Interviewer: The target is subunit IIA of the PTS lactose/cellobiose transporter: MAINFEEISFGIVAMSGEARGLMMEAVQKSKMKLFDEANDLIRQSEDKLIEAEKKHMDAVVEEAQGIKHEFSILFVHAEDQLLTTQTLLLVAREFIELYKRIE

The starting binder is a nanobody: QVQLVESGGGLVQAGGSLRLSCAASGFIYIMIFMYWYRQAPGKEREWVAAIVEMMGIGRYADSVKGRFTISRDNAKNTVYLQMNSLKPEDTAVYYCNVRYHSIWVGSYDYWGQGTQVTVSA

A model of the two together, with the target as the first chain:
Amino acid sequence: MAINFEEISFGIVAMSGEARGLMMEAVQKSKMKLFDEANDLIRQSEDKLIEAEKKHMDAVVEEAQGIKHEFSILFVHAEDQLLTTQTLLLVAREFIELYKRIE
Amino acid sequence: QVQLVESGGGLVQAGGSLRLSCAASGFIYIMIFMYWYRQAPGKEREWVAAIVEMMGIGRYADSVKGRFTISRDNAKNTVYLQMNSLKPEDTAVYYCNVRYHSIWVGSYDYWGQGTQVTVSA
């Protein structure tokens, strides 16, 4: 049974959005020098990102196994939300380290 | 130009282990999909494992789940396949495959030359 791309796509968008919110909150906490809270928010954001990545991998595995799917602009949108959120995680971590070093 | 070089194949007794490597060069800095496939004599090429996502989550074909582990070293642009508890039915040429992120537009995928894994009874 083929996966439901609409359901997967909405899940990816939702989890990616939650992760992004947590990442931005972590950066705000680091501005306030609240680094323990910032790190905890990053861990929470990573958990949401893992959920999104697991959903995305379900589609990736079907493609790898030769299952063909129709083009879906919604899934393309979900993928760009996931990828930009992954990039934001890298940047958020760097901002937290930067705030540790500046006064 | 993307190039993939597999290594680590060889002859091993059943129950043994091997670690395959796939060194990649020529990649641009963008997230890419990395896979292992295998092809036994007289059979179609089959998917074995994938690692695509930032968090390093691997996915595995049912036939290898629990025995094989895919991992990635981004600093070396290298993907590994740790193969434990090998069985004679794992005998195949193992191929590394890399794709740019596009499951719709057609094939921009790259394949290595393959590395032979032979598991004796």

Where do they meet?

Designer: On a mostly helical surface where hydrophobic target residues, including I50, M57, V60, L83 and L90, mingle with acidic E53, D58, E63 and E79. All three of the binder's CDR loops and some framework take part. Numbering is sequential along each chain, and both have an E53. The structures and binding outcomes are all predictions, with no measurements behind them.

Interviewer: Each step edits the binder and is compared with the incumbent, the best design so far. What do V52I and E53Y do in CDR2?

Designer: Predicted affinity is far lower. Binder V52 originally rests against target M57, while binder E53 hydrogen-bonds to target H56 and Q86. The variant has no reliable docking arrangement, so crowding by the larger side chains is only a guess.

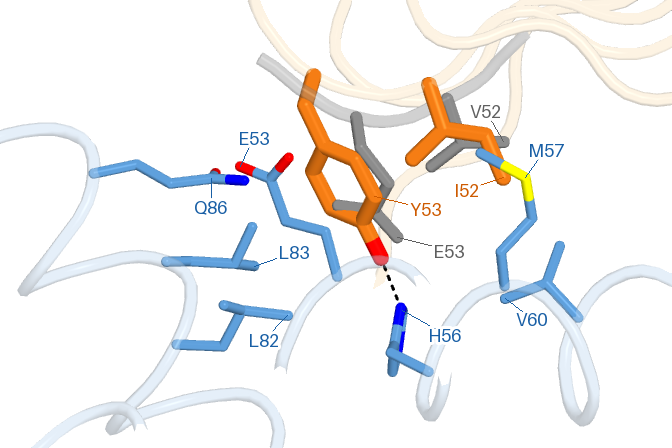
V52I and E53Y near target E53, H56, M57 and Q86, with old side chains gray, new ones orange and target residues blue. Here and below, any dashes link polar atoms that lie close in one sampled model; the discussion ignores those that don't recur across predictions.

Interviewer: What about Y35G in CDR1 with R99Y in CDR3?

Designer: Predicted binding is greatly reduced, and the model cannot place the binder confidently. Binder Y35 covers target V60 and A64, whereas R99 only grazes A64. Glycine would leave that hydrophobic patch bare, though either edit could be responsible.

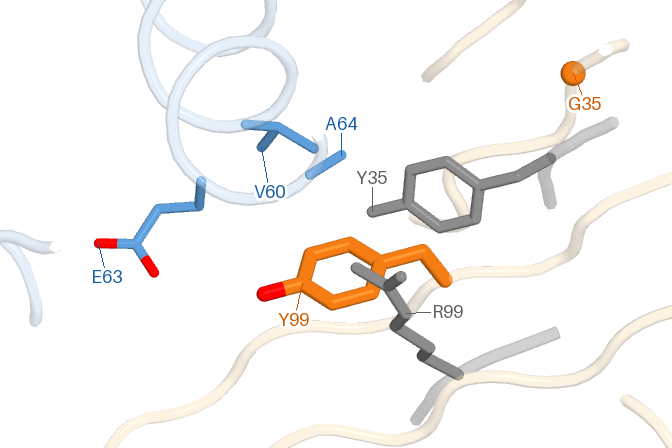
Y35G and R99Y beside target V60, E63 and A64.

Interviewer: Next come M54Y in CDR2 and W104Y in CDR3.

Designer: The pair is expected to hurt badly. The incumbent's M54 nestles among target Q86, L89 and L90, and its W104 lies across a patch including F5, F71 and F75. A rigid tyrosine may fit poorly where flexible methionine sits, but no dependable complex emerges to check.

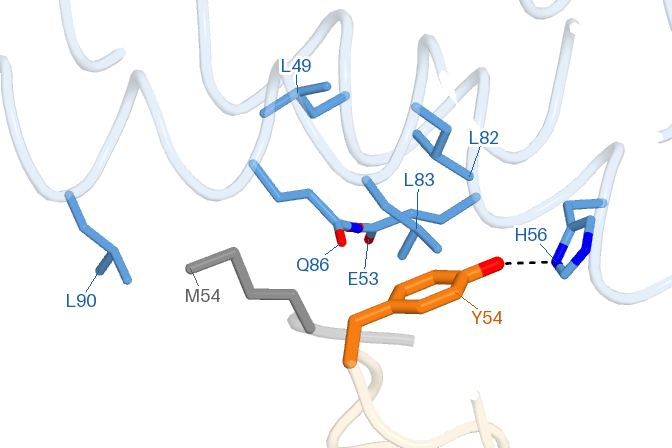
M54Y near target L49, Q86 and L90.

Interviewer: And F33M in CDR1 with M55R in CDR2?

Designer: That variant is predicted to bind more weakly. Binder position 33 keeps target V60 but loses H56. Arginine at 55 forms a salt bridge with target E53, yet gives up methionine's contacts with E46, L49 and I50. The binder shifts, and its E53 loses the hydrogen bond to target H56. The new charge pair may be poor compensation for lost hydrophobic packing.

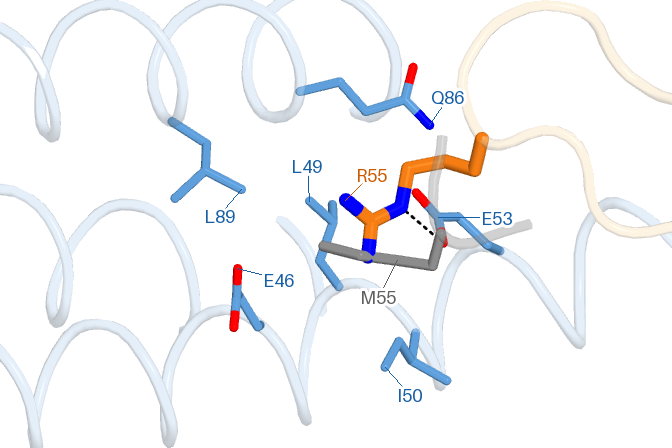
M55R beside target E46, L49, I50 and E53.

Interviewer: Suppose F33S accompanies R99Y.

Designer: Predicted affinity drops sharply, with no trustworthy placement. A small polar serine would probably cover target H56 and V60 poorly compared with phenylalanine. However, R99Y also appears in an earlier large loss, so I cannot single out the serine.

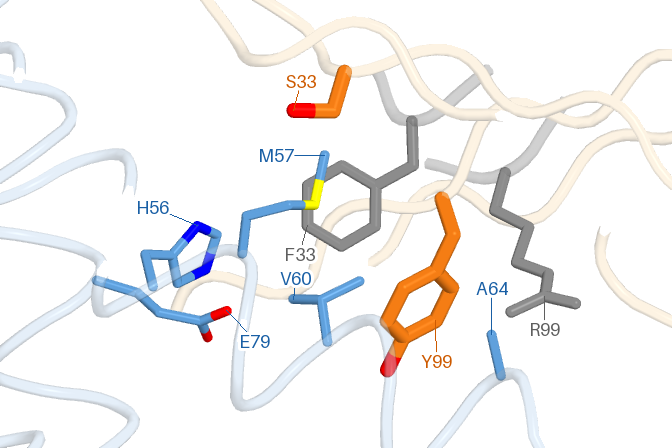
F33S and R99Y near target H56, M57, V60 and A64.

Interviewer: How do R59Q in CDR2 and I103E in CDR3 fare?

Designer: They are predicted to diminish binding greatly, leaving the docking uncertain. Binder R59 pairs with target D58 and lies along M57 and V61, while I103 touches target E63 and F75. Glutamine cannot make that salt bridge, and glutamate would bring negative charge to an already acidic area. Either could matter.

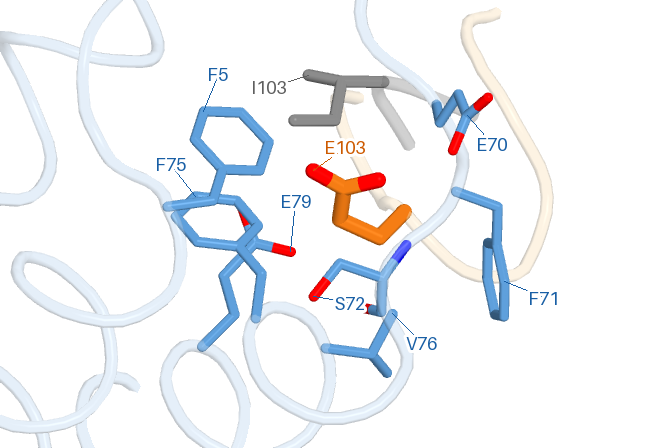
I103E near target F71, F75, V76 and E79, with the variant laid onto the earlier design's pose.

Interviewer: What happens with A50M and E53N, both in CDR2?

Designer: Predicted binding is reduced. Methionine reaches target M57 and V60, where alanine only skims M57. Asparagine, however, makes no lasting contact, so the hydrogen bonds to target H56 and Q86 disappear. Binder Y37 and M54 lose hydrogen bonds too, suggesting the added packing comes at a cost to the wider fit.

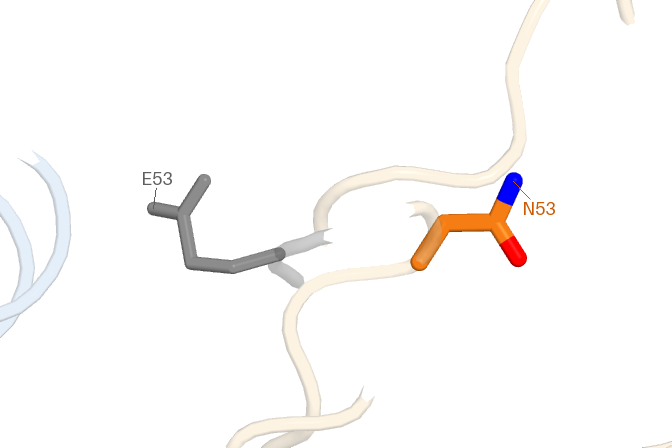
E53N, with the old binder laid onto the new pose and no target residue close enough to draw.

Interviewer: Take M31R in CDR1 with V52S in CDR2.

Designer: Predicted affinity is higher, and this becomes the incumbent. Binder R31 keeps methionine's contact with target L83 and adds hydrogen bonds to its backbone and to Q86 and T87. Binder S52 stays against target M57 while hydrogen-bonding to target E53. Although binder E53 loses target H56, both new side chains plausibly help by supplying donors to nearby oxygens. Their shares cannot be separated.

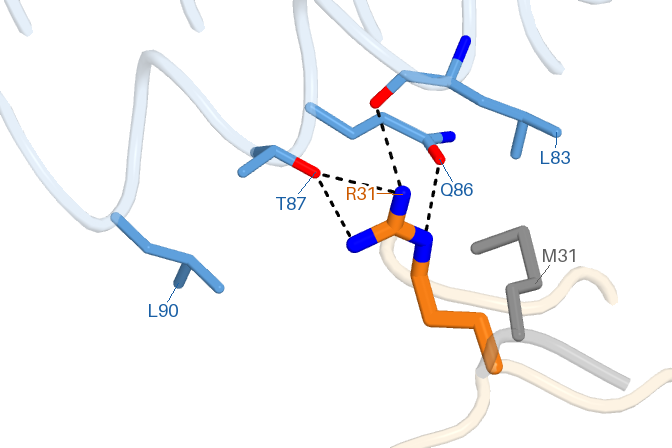
M31R beside target L83, Q86, T87 and L90.

Interviewer: From there, what do S52W and R59K do?

Designer: The variant is predicted to bind far more weakly, and no convincing complex forms. Tryptophan is probably too bulky for serine's place against target E53 and M57. Lysine keeps the positive charge but may not reproduce arginine's reach to target D58 and the K54 backbone.

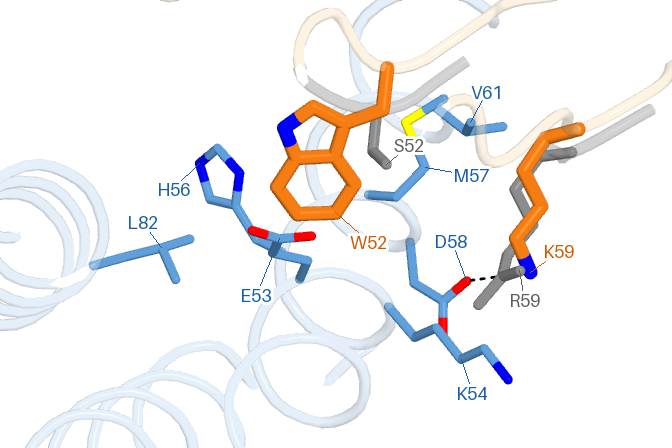
S52W and R59K near target E53, K54, M57 and D58.

Interviewer: What about the conservative pair E53D and I103L?

Designer: They are expected to hurt. Aspartate remains near the like-charged target E53 but loses glutamate's hydrogen bond to target Q86. Leucine only brushes target E79, where the incumbent's isoleucine meets F5 and E63. Similar chemistry seems no guarantee of similar fit.

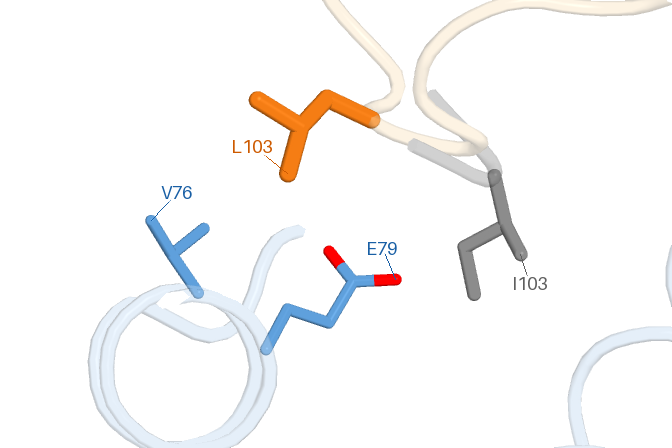
I103L near target V76 and E79, with the old binder laid onto the new pose.

Interviewer: And G56Y in CDR2 with H101K in CDR3?

Designer: Predicted affinity is lower. Tyrosine, like glycine, hardly reaches target E53. Lysine trades histidine's contact with target L83 for a salt bridge to E79 and a hydrogen bond to H56. Those contacts look favorable and leave the loss unexplained, although replacing glycine might strain the loop.

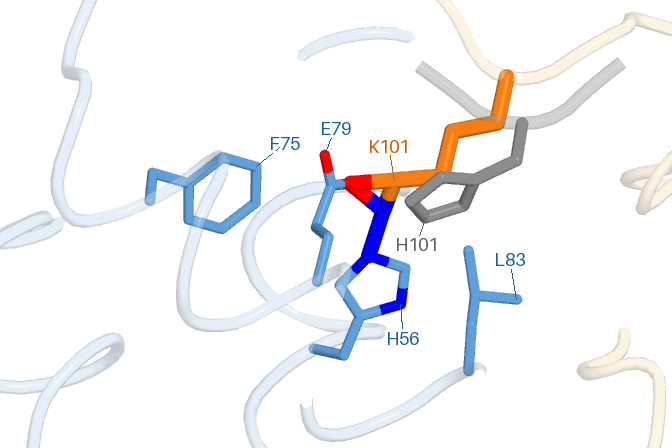
H101K among target H56, F75, E79 and L83.

Interviewer: Now R31I is paired with R99Y.

Designer: This is predicted to diminish binding. Isoleucine touches target Q86 but cannot supply arginine's hydrogen bonds around L83, Q86 and T87. In this incumbent, binder R99 forms a salt bridge with target E63, and tyrosine offers no stable replacement. Both losses of polar contact may contribute.

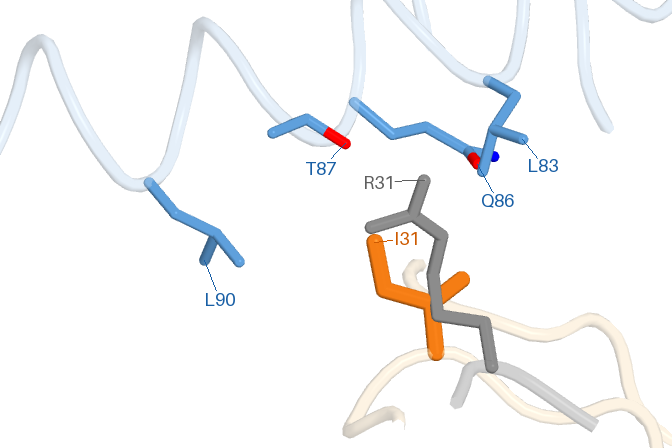
R31I beside target L83, Q86, T87 and L90.

Interviewer: What comes of F33V and M55F?

Designer: Predicted binding is improved, so both carry forward into the new incumbent. Binder V33 exchanges target H56 for M57 and keeps V60. Binder F55 retains methionine's contacts with target E46, L49, I50 and E53, perhaps filling that surface better. Elsewhere, binder E53 regains its hydrogen bond to target H56, and R31 reaches target L90, though R31 and R59 each lose a hydrogen bond. Neither edit can take sole credit.

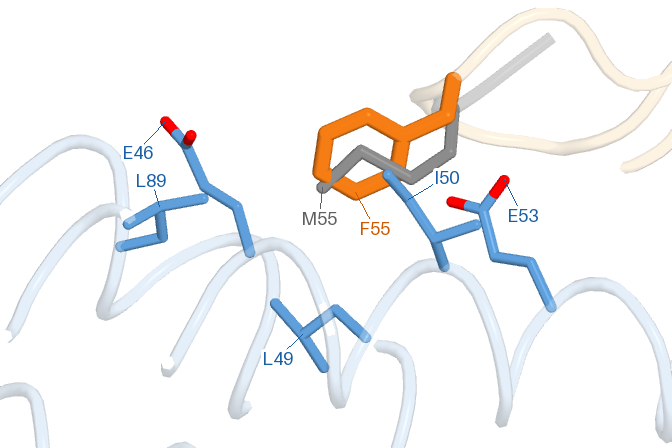
M55F against target E46, L49, I50, E53 and L89.

Interviewer: How about E53R with H101Y?

Designer: Predicted binding is essentially unchanged, so the incumbent stays. Arginine removes the like-charge pairing with target E53, but loses the hydrogen bond to H56 and makes only glancing contact. Tyrosine gives up histidine's hydrogen bonds to target E63 and E79, while binder I103 finds different partners. Gains and losses may cancel.

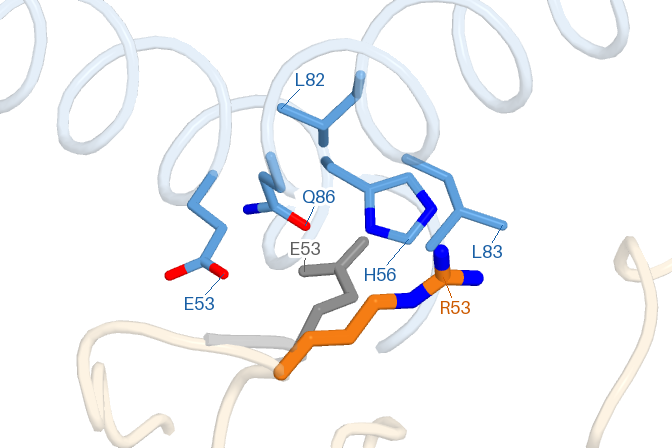
E53R near target E53, H56, L83 and Q86.

Interviewer: And H101R with S102L, neighbors in CDR3?

Designer: Predicted affinity holds about level. Binder R101 makes salt bridges with target E63 and E79, but histidine already hydrogen-bonds to both, which may leave little to gain. Leucine finds no steady partner, and the serine it replaces scarcely meets target F71.

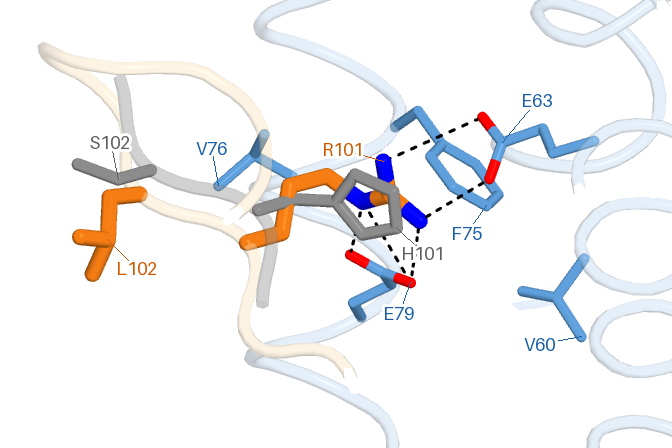
H101R and S102L near target E63, F75, V76 and E79.

Interviewer: Further along CDR3, what do V105S and S107R do?

Designer: They are expected neither to help nor to hurt. Binder position 105 has no persistent contact either way. Arginine at 107 turns a faint contact with target E63 into a salt bridge, but such pairs often gain little if exposed to water.

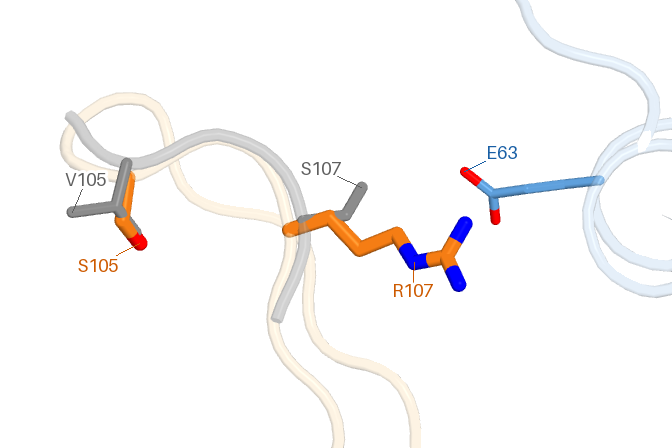
V105S and S107R with target E63.

Interviewer: Back in CDR2, consider I51F with I57G.

Designer: Predicted affinity is much lower, and the binder's position becomes unreliable. Its I57 lies against target I50, E53 and K54, packing that glycine cannot provide. Binder I51 has only marginal contact with target M57, so a bulky ring there might instead disturb the loop's own structure.

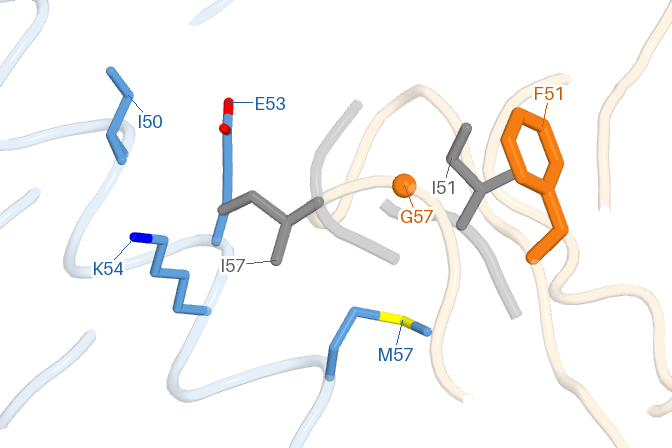
I51F and I57G near target I50, E53, K54 and M57.

Interviewer: What about W104V with V105S?

Designer: Predicted binding stays much the same. Neither binder position holds the target steadily before or after, though I103 loses target F71. The broad contact W104 makes in the starting design is already absent in this incumbent, which probably explains the tolerance.

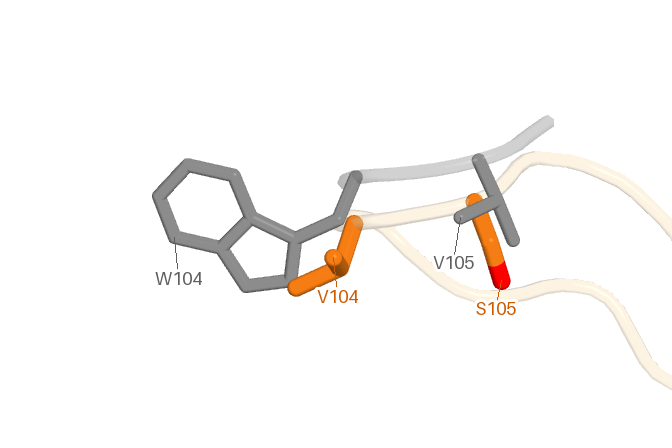
W104V and V105S, with no target residue close enough to draw.

Interviewer: And Y29V in CDR1 with E53W?

Designer: There is no appreciable change in predicted affinity. Binder position 29 stays out of steady contact. Tryptophan settles against target L83, Q86 and L90, but glutamate's hydrogen bond to H56 goes, and binder R31 loses target L90. It looks like an even exchange.

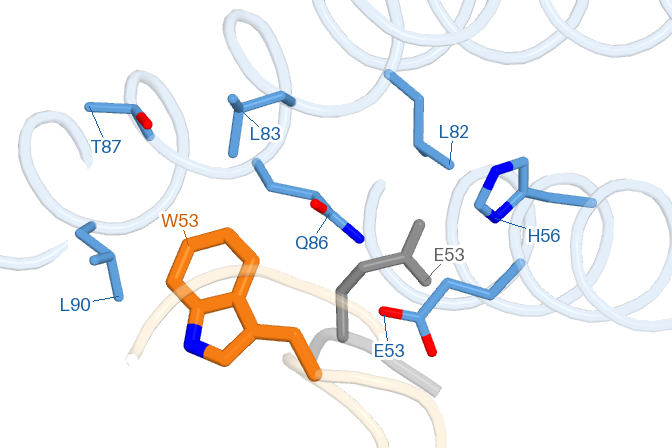
E53W among target H56, L83, Q86 and L90.

Interviewer: Which design is best overall?

Designer: The incumbent carrying M31R, F33V, V52S and M55F. It is predicted to bind far more tightly than the start, with a confidently modelled interface.

Its sequence is: QVQLVESGGGLVQAGGSLRLSCAASGFIYIRIVMYWYRQAPGKEREWVAAISEMFGIGRYADSVKGRFTISRDNAKNTVYLQMNSLKPEDTAVYYCNVRYHSIWVGSYDYWGQGTQVTVSA

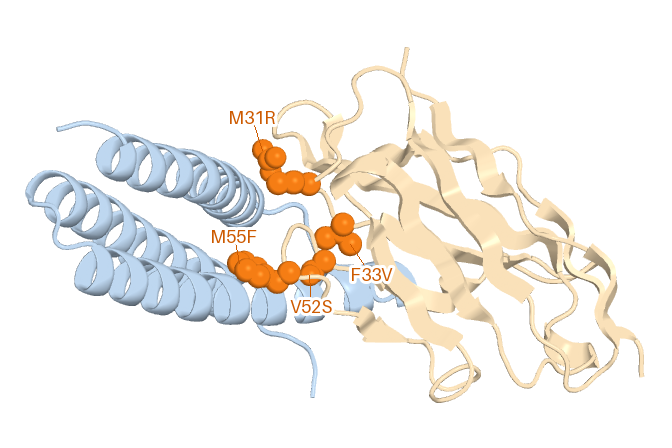
The whole final complex, with the target pale blue, the binder pale orange and side chains that differ from the start as orange spheres.

Interviewer: So what does this target want from a binder?

Designer: The predictions favor hydrophobic coverage of its helices, supported by well-placed polar contacts. Binder V33, Y35 and framework W47 cover the stretch from target M57 to Q65. In CDR2, M54 meets target L89 and L90, while F55 and I57 cover the area around I50. In CDR3, I103 meets target F71 and V76.

For polar contacts, they favor arginine at binder position 31 reaching target T87, a small donor at 52 for target E53, and arginine at 59 for target D58. Histidine at 101 serves target E63 and E79, and arginine does about as well. In the best design, binder positions 29, 53, 104 and 105 tolerate substitution.

Since the edits come in pairs, the cautions are inferences. The predictions argue against bulk at binder position 52, glycine at 35 or 57, charge at 55 or 103, and tyrosine at 99. They also give no reason to add salt bridges for their own sake, especially at the expense of hydrophobic packing.